User: How can a small protein cover a patch where leucine, isoleucine and aromatic side chains lie among polar groups that need hydrogen-bond partners? That is the problem on this IrrE N-terminal-like domain-containing protein from Lactococcus.

The target: MKSVQEILQETGCTIIWNHSNAKGLYIKELNCIYLSLDYEELETKSFLYHECGHLLSEDTKAQLKSVELKQERKANDFMIGACIDEVAPDYEDCPYLLTACEIISRFNLPEKLFDDITVAIKNYLVKHNWVS

The starting minibinder, 73 residues long: GISERRLPDRTMEFDGEGYDLRVTPAARARPGVPDANIEGIQPLIDRYVRERDERDLAAIVRILRQVLEIYFQ

In silico complex, binder last:
């Protein structure tokens, strides 16, 4: 699976940093991701991963709310996978400690993603034969 | 100034400027070109994320296009 670094290099996407209450924004027309400077490191990584989800789908402003919500769900799914991939190696010897609460806490993710993160962790553990 | 930050890869590092326009290059940037003035973009970004008004997106694109043209000239 391609890393975020490989995705950015292959697409030529430009990251623009500035102070902002908004966390991030992918702008297809410019092939760029705007990211806020005003958040902690792991939070900021999660914002980048979310916007990379939009980048991979080449999302534009949706005219319908239902399309917007699908775009956001797909971007969140990519973000969740990337967050798990980043921290999961720390849990190779103790996979039972890799939980949705831990991921949410580390990256300060929205609590509404709990079920999605739980499913993604289960899939990660199965894929890597860490189930017990 | 920006406090010290650790990012997931080198393409995300910043240099600690107040309007810290950093660019992960897919193309070469010209050395010595001054950072573009993007004052005022923050309220546009904040409002667009909240309200999704096409006029705000168009304004954001206009400002950032000028910035990117200066940086990548």
């Amino acid at each position: 699976m391609k890393s975020v670094q490989e995705i950015l290099q292959e697409t030529g996407c430009t990251i623009i940093w500035n102070h902002s209450n908004a966390k991030g924004l992918y702008i297809k027309e410019l092939n760029c991701i705007y990211l806020s400077l005003d958040y902690e490191e792991l939070e900021t990584k999660s914002f980048l991963y979310h916007e990379c989800g939009h980048l991979l789908s080449e999302d534009t402003k949706a005219q319908l709310k239902s399309v917007e919500l699908k775009q956001e769900r797909k971007a969140n799914d990519f973000m969740i996978g990337a967050c798990i991939d980043e921290v999961a190696p720390d849990y190779e010897d103790c996979p039972y400690l890799l939980t949705a609460c831990e991921i949410i806490s580390r990256f300060n993710l929205p609590e509404k993603l709990f079920d999605d993160i739980t499913v993604a962790i289960k899939n990660y553990l199965v894929k890597h034969n860490w189930v017990s | 100034g920006i406090s010290e930050r650790r990012l997931p890869d080198r393409t995300m590092e910043f240099d600690g400027e107040g309007y810290d326009l950093r660019v992960t290059p897919a193309a070469r940037a010209r050395p010595g070109v001054p950072d573009a003035n993007i004052e005022g973009i923050q309220p546009l970004i904040d409002r667009y994320v909240r309200e999704r008004d096409e006029r705000d997106l168009a304004a954001i694109v206009r400002i950032l296009r000028q910035v990117l043209e200066i940086y990548f000239q």

Advisor: It has to fit the greasy surfaces and compensate the polar groups for the water they lose. Every structure and binding effect here is computed, not measured.

User: What happens with the binder replacements Ile38Val/Arg65Asp?

Advisor: Predicted binding is far weaker. Originally, strand residue Ile38 rests against target Asn18, and Arg65, in the second helix, against target Leu30. Both side chains shorten, which may cost packing, but the design cannot be placed reliably.

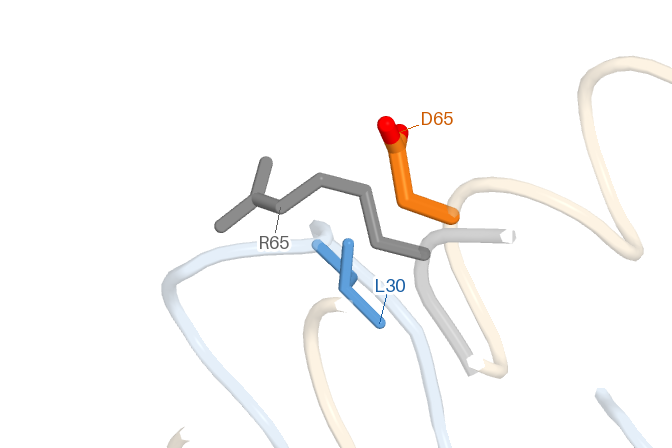
Arg65Asp near target Leu30, with the old side chain gray, the new one orange and target residues blue. Dashes in these pictures mark polar contacts in a single prediction; only those that persist from model to model count as bonds in the text.

User: And Ile45Tyr, in the first helix?

Advisor: This design is much less likely to bind, by the model. Ile45 sits against target Tyr34, and with tyrosine no dependable arrangement emerges. The ring may be too large for the space.

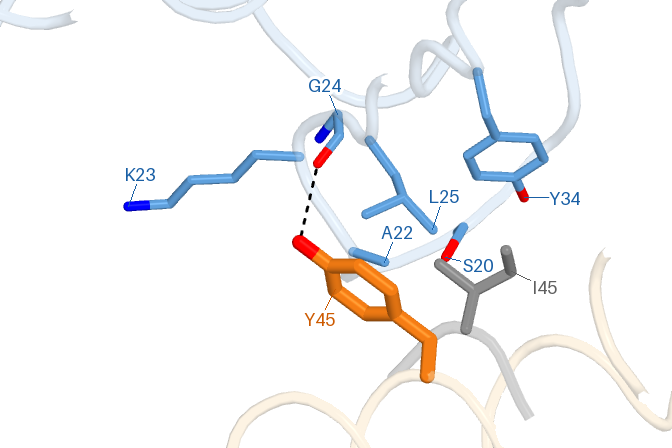
Ile45Tyr with target Ser20, Ala22, Leu25 and Tyr34.

User: What about Leu57Phe/Val61Tyr?

Advisor: It is predicted to bind far worse. In the second helix, Leu57 grazes target Lys61 and Val61 meets target Leu30. The aromatic rings might crowd this face, though their placement is uncertain.

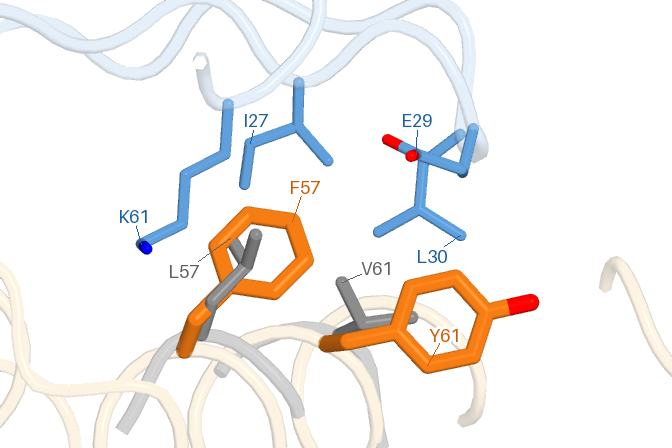
Leu57Phe/Val61Tyr with target Ile27, Glu29, Leu30 and Lys61.

User: How does Leu68Val fare?

Advisor: Predicted affinity decreases. Leu68 reaches from the second helix to target Thr14, Ile16 and Leu30, whereas valine only brushes Ile16, and the binder shifts. Valine is hydrophobic too, but apparently too short.

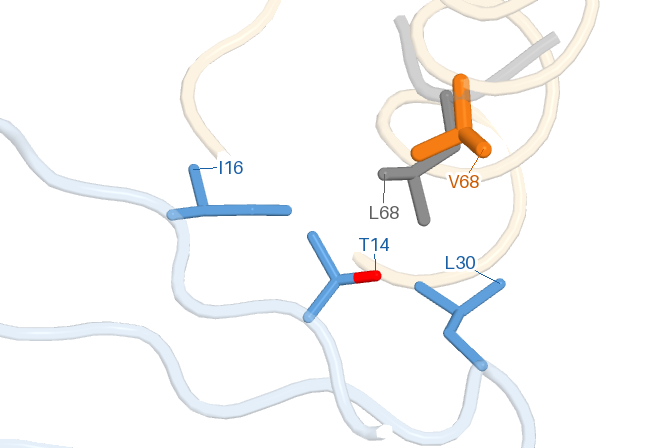
Leu68Val with target Thr14, Ile16 and Leu30.

User: And Glu54Gln/Leu68Thr?

Advisor: Predicted binding is much weaker, with no trustworthy geometry. Glu54, in the second helix, lies against target Lys61 and hydrogen-bonds to target Gln63. Glutamine removes its charge, while threonine brings a short, polar side chain to Leu68's greasy patch. Either could matter.

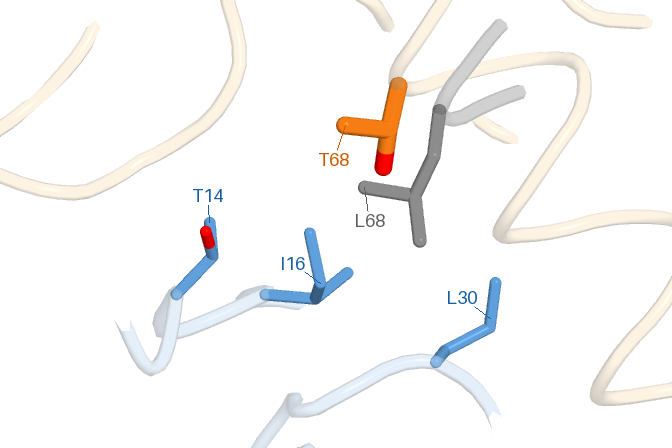
Leu68Thr with target Thr14, Ile16 and Leu30.

User: What does Tyr19Thr/Ile41Gln do?

Advisor: The design is predicted to bind worse. Strand position 19 has no lasting target contact either way. In the first helix, Ile41 skims target Asn18 and Tyr34; glutamine loses that touch, and the binder moves. Such faint contacts explain little.

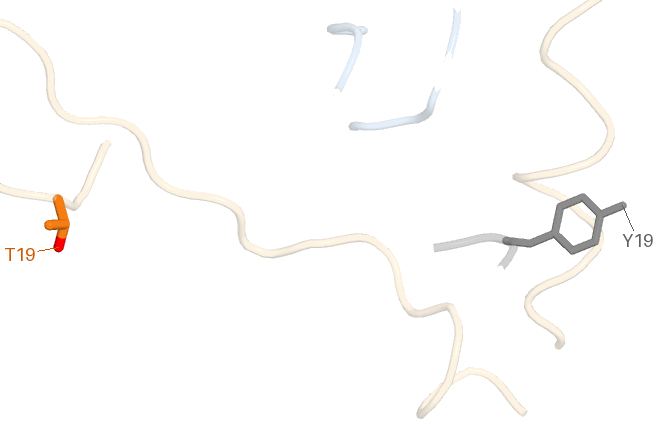
Tyr19Thr, with the old binder overlaid on the new pose and no target residue close enough to draw.

User: And Asp20Tyr/Arg65Ile?

Advisor: Predicted affinity falls sharply. Strand residue Asp20 has no regular target partner, Arg65 lies against target Leu30, and the new complex is too uncertain to read. Both designs lacking Arg65 suffer, but neither isolates it.

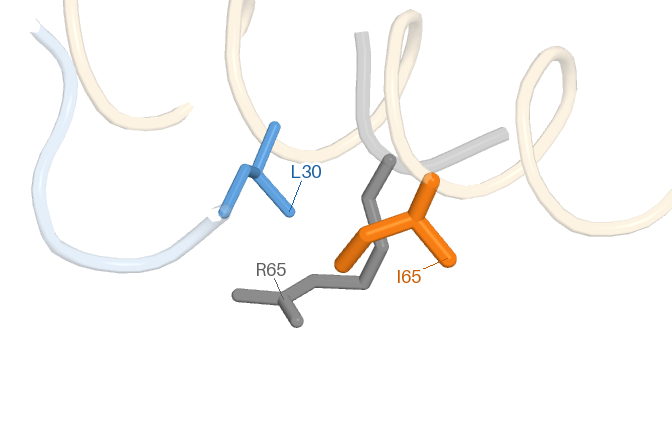
Arg65Ile with target Leu30.

User: What about Arg5Asn/Ile41Met?

Advisor: It is predicted to bind more weakly. Arg5, in the first strand, hydrogen-bonds to the backbone of target Leu37, and the shorter asparagine does not. Met41 settles against target Asn18, and the shifted binder gains contacts with target Ile15, Leu37 and Thr44, which apparently do not compensate.

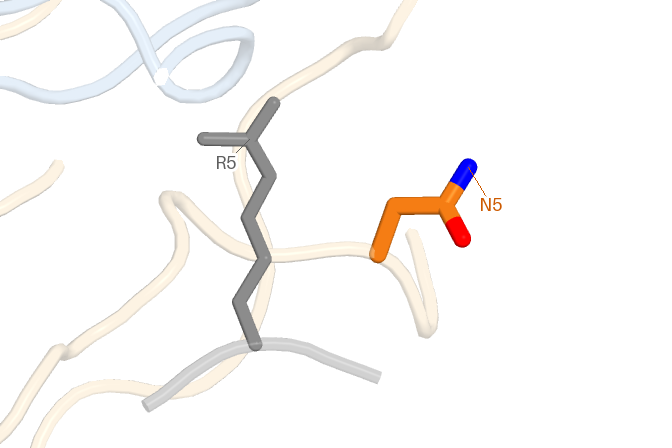
Arg5Asn, with the old binder overlaid on the new pose and no target residue near enough to show.

User: And Glu54Leu?

Advisor: Predicted binding is weaker. Leucine still meets target Lys61, as binder Arg52 now does after a shift, but the hydrogen bond to target Gln63 disappears. A carboxylate probably suits this polar spot beside a lysine. The starting sequence remains the best design so far.

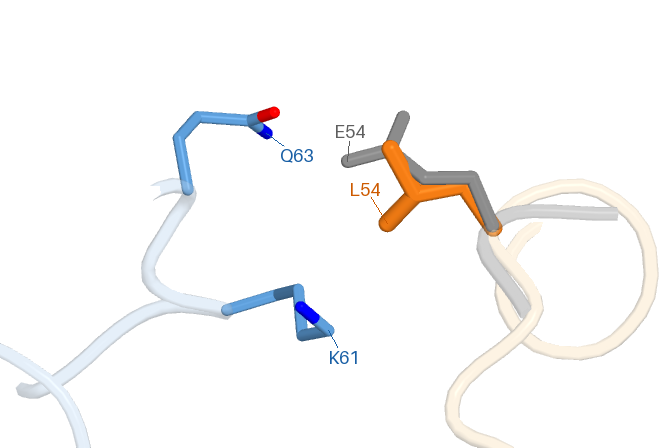
Glu54Leu with target Lys61 and Gln63.

User: What happens with Ala36Ile/Asp46Glu?

Advisor: This design is predicted to bind far more tightly and becomes the best design so far. Ala36, in the fourth strand, has no stable target contact, but Ile36 lies against target Ile16 and forms backbone hydrogen bonds with target Ile15 and Trp17. Binder Ile38 also pairs with the backbone of target Trp17. Isoleucine branches at its beta carbon and favors extended strands, which may encourage this pairing.

In the first helix, Asp46 bonds to the backbone of target Asn21 and Ala22; the longer Glu46 keeps Asn21 and trades Ala22 for target Ser20. The binder shifts, giving up some contacts, including Leu68's with target Thr14. Neither replacement can be credited alone.

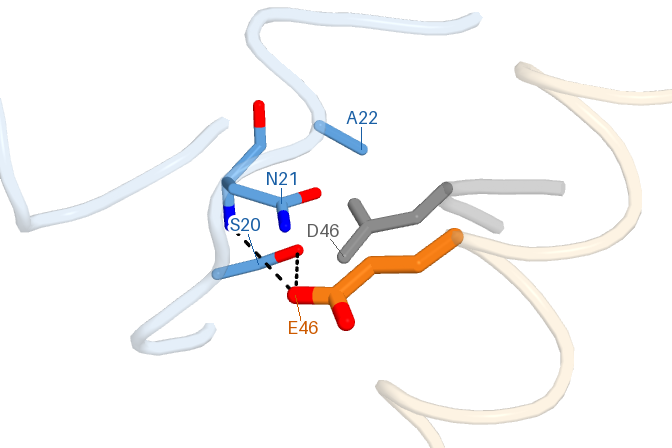
Asp46Glu with target Ser20, Asn21 and Ala22.

User: On that background, what does Asp35Thr do?

Advisor: Predicted affinity increases, and this replacement is carried forward too. Asp35, in the fourth strand, touches target Ile15 and Trp17 and hydrogen-bonds to the latter; threonine keeps only Ile15. The contacts do not explain the gain, but an uncharged, strand-favoring residue may suit these hydrophobic neighbors.

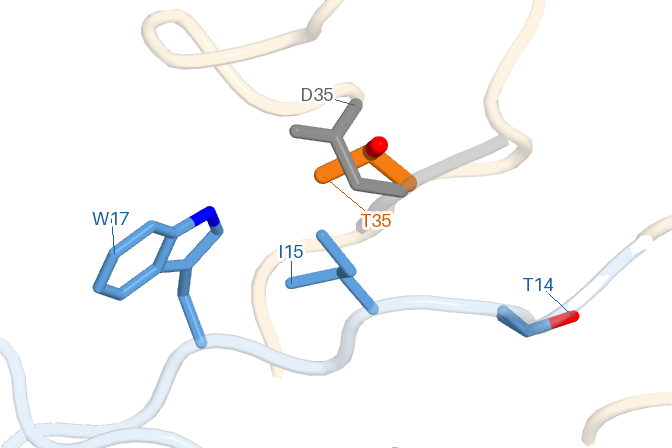
Asp35Thr with target Thr14, Ile15 and Trp17.

User: And Asn37Glu, along the same strand?

Advisor: Predicted binding is about the same. Asparagine grazes target Trp17, while glutamate lies against target Trp17 and Leu37. Placing a charge there may offset the extra packing. Asn37 stays.

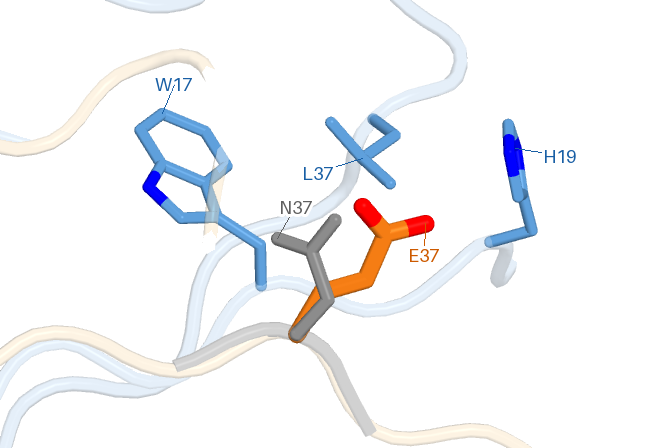
Asn37Glu with target Trp17, His19 and Leu37.

User: How about Gln42Asp?

Advisor: Predicted affinity is essentially unchanged. Gln42, in the first helix, rests on target Ser20; aspartate lightly touches target Asn18, His19, Ser20 and Tyr34. This polar stretch seems to accept either, and Gln42 stays.

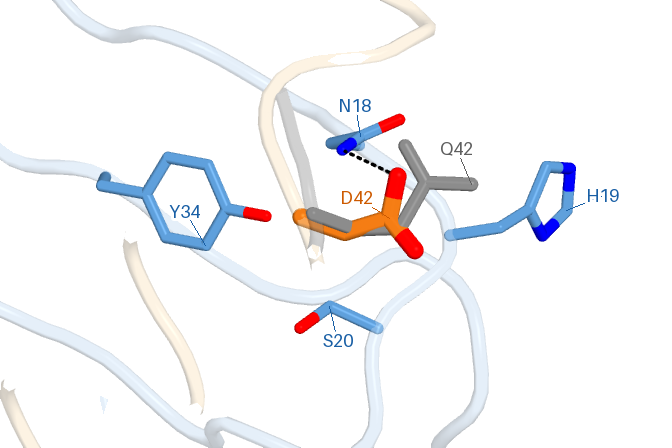
Gln42Asp with target Asn18, His19, Ser20 and Tyr34.

User: And Pro31Lys/Leu64Tyr?

Advisor: The design is predicted to bind much worse. The backbone of loop residue Pro31 hydrogen-bonds to target Gln5 and Gln9. Lysine loses those bonds, and binder Arg28, Arg30 and Val33 lose contacts as the binder shifts. In the second helix, Tyr64 keeps leucine's contact with target Leu30 and adds target Ile16. Proline's rigidity may organize the loop, or the tyrosine may displace the binder.

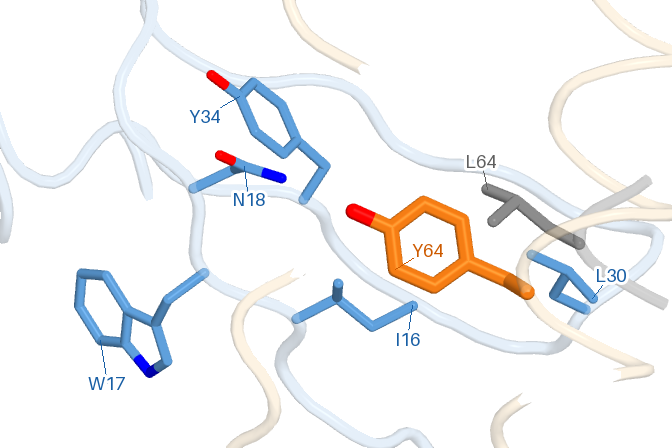
Leu64Tyr with target Ile16, Trp17, Asn18, Leu30 and Tyr34.

User: What about Arg52Tyr/Ile60Trp?

Advisor: By the model, it is less likely to bind. Glancing contacts become fuller ones, between loop residue Tyr52 and target Lys61, and helix residue Trp60 and target Ile27. However, Glu46 loses its hold on target Asn21, and Ile38 its packing against target Asn18. Bulk in one place may loosen the fit elsewhere.

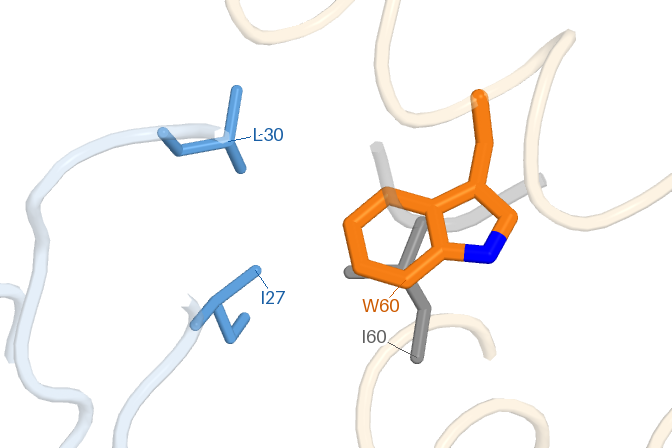
Ile60Trp with target Ile27 and Leu30.

User: And Arg30Glu/Gln42Met?

Advisor: Predicted affinity decreases. Met42 keeps target Ser20 and adds target Asn18 and Tyr34. But Glu30 lacks arginine's hydrogen bond to target Gln5, and neighboring Pro31 loses its bond to Gln5 as well. A looser loop may outweigh the added packing.

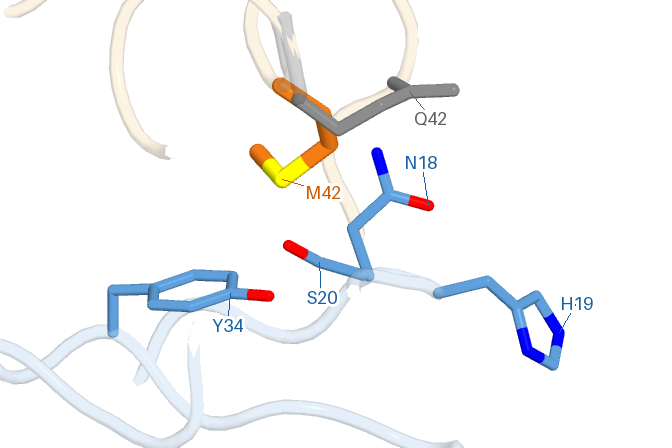
Gln42Met with target Asn18, His19, Ser20 and Tyr34.

User: What does Tyr48Gly/Leu64Ala do?

Advisor: Predicted binding is far weaker, and the model cannot settle on a complex. Tyr48 covers target Leu25, and Leu64 covers target Leu30. Trimming them probably strips hydrophobic packing from both helices, and glycine may also destabilize the first.

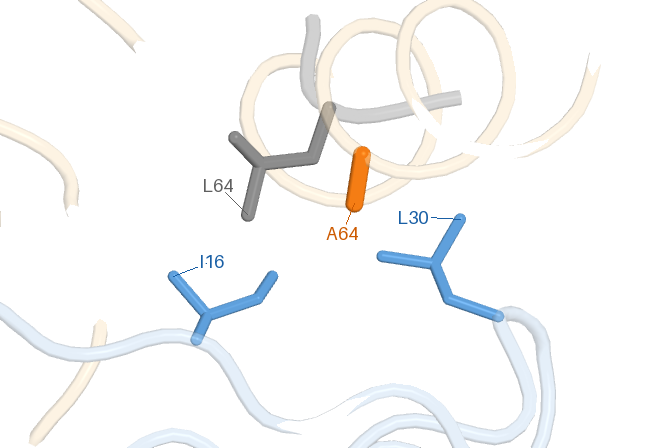
Leu64Ala, with the variant overlaid on the earlier design's pose, near target Ile16 and Leu30.

User: Which design is best overall, and what does this target want?

Advisor: The best carries Asp35Thr/Ala36Ile/Asp46Glu. It is predicted to bind far better than the start, with a confidently modelled interface.

Its sequence: GISERRLPDRTMEFDGEGYDLRVTPAARARPGVPTINIEGIQPLIERYVRERDERDLAAIVRILRQVLEIYFQ

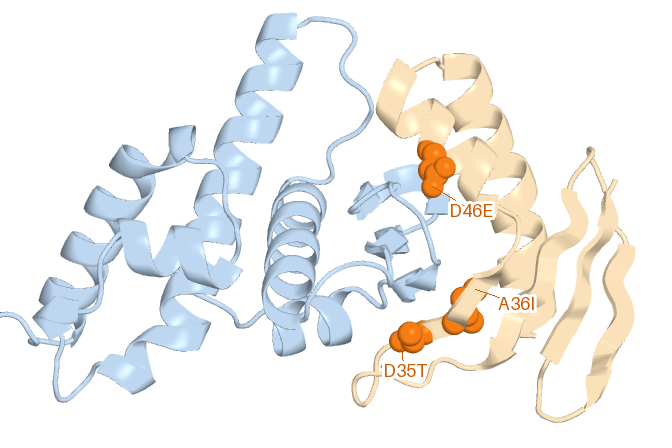
The final complex, with the target pale blue, the binder pale orange and the Asp35Thr/Ala36Ile/Asp46Glu side chains as orange spheres.

The predictions favor a binder whose backbone at Pro34, Ile36 and Ile38 pairs with target Ile15 and Trp17, with beta-branched side chains at 35, 36 and 38. In the preceding loop, Arg30 and Pro31 supply hydrogen bonds to the target's glutamines.

On the helices, they favor fitted hydrophobic contacts: Ile45 on target Tyr34, Tyr48 on target Leu25, Val61 and Leu64 on target Leu30, and Leu68 on target Ile16. Long, charged side chains complete the interface: Glu46 at target Asn21, Glu54 at target Lys61, and Arg65 at the backbone of target Glu29. Binder positions 37 and 42 tolerate the acidic replacements tried.

The predictions disfavor shortening Leu68, tyrosine at 45 and leucine at 54. Less directly, the paired replacements warn against adding aromatic bulk to the second helix, trimming the helices' hydrophobic residues, or sacrificing the loop's hydrogen bonds for extra packing.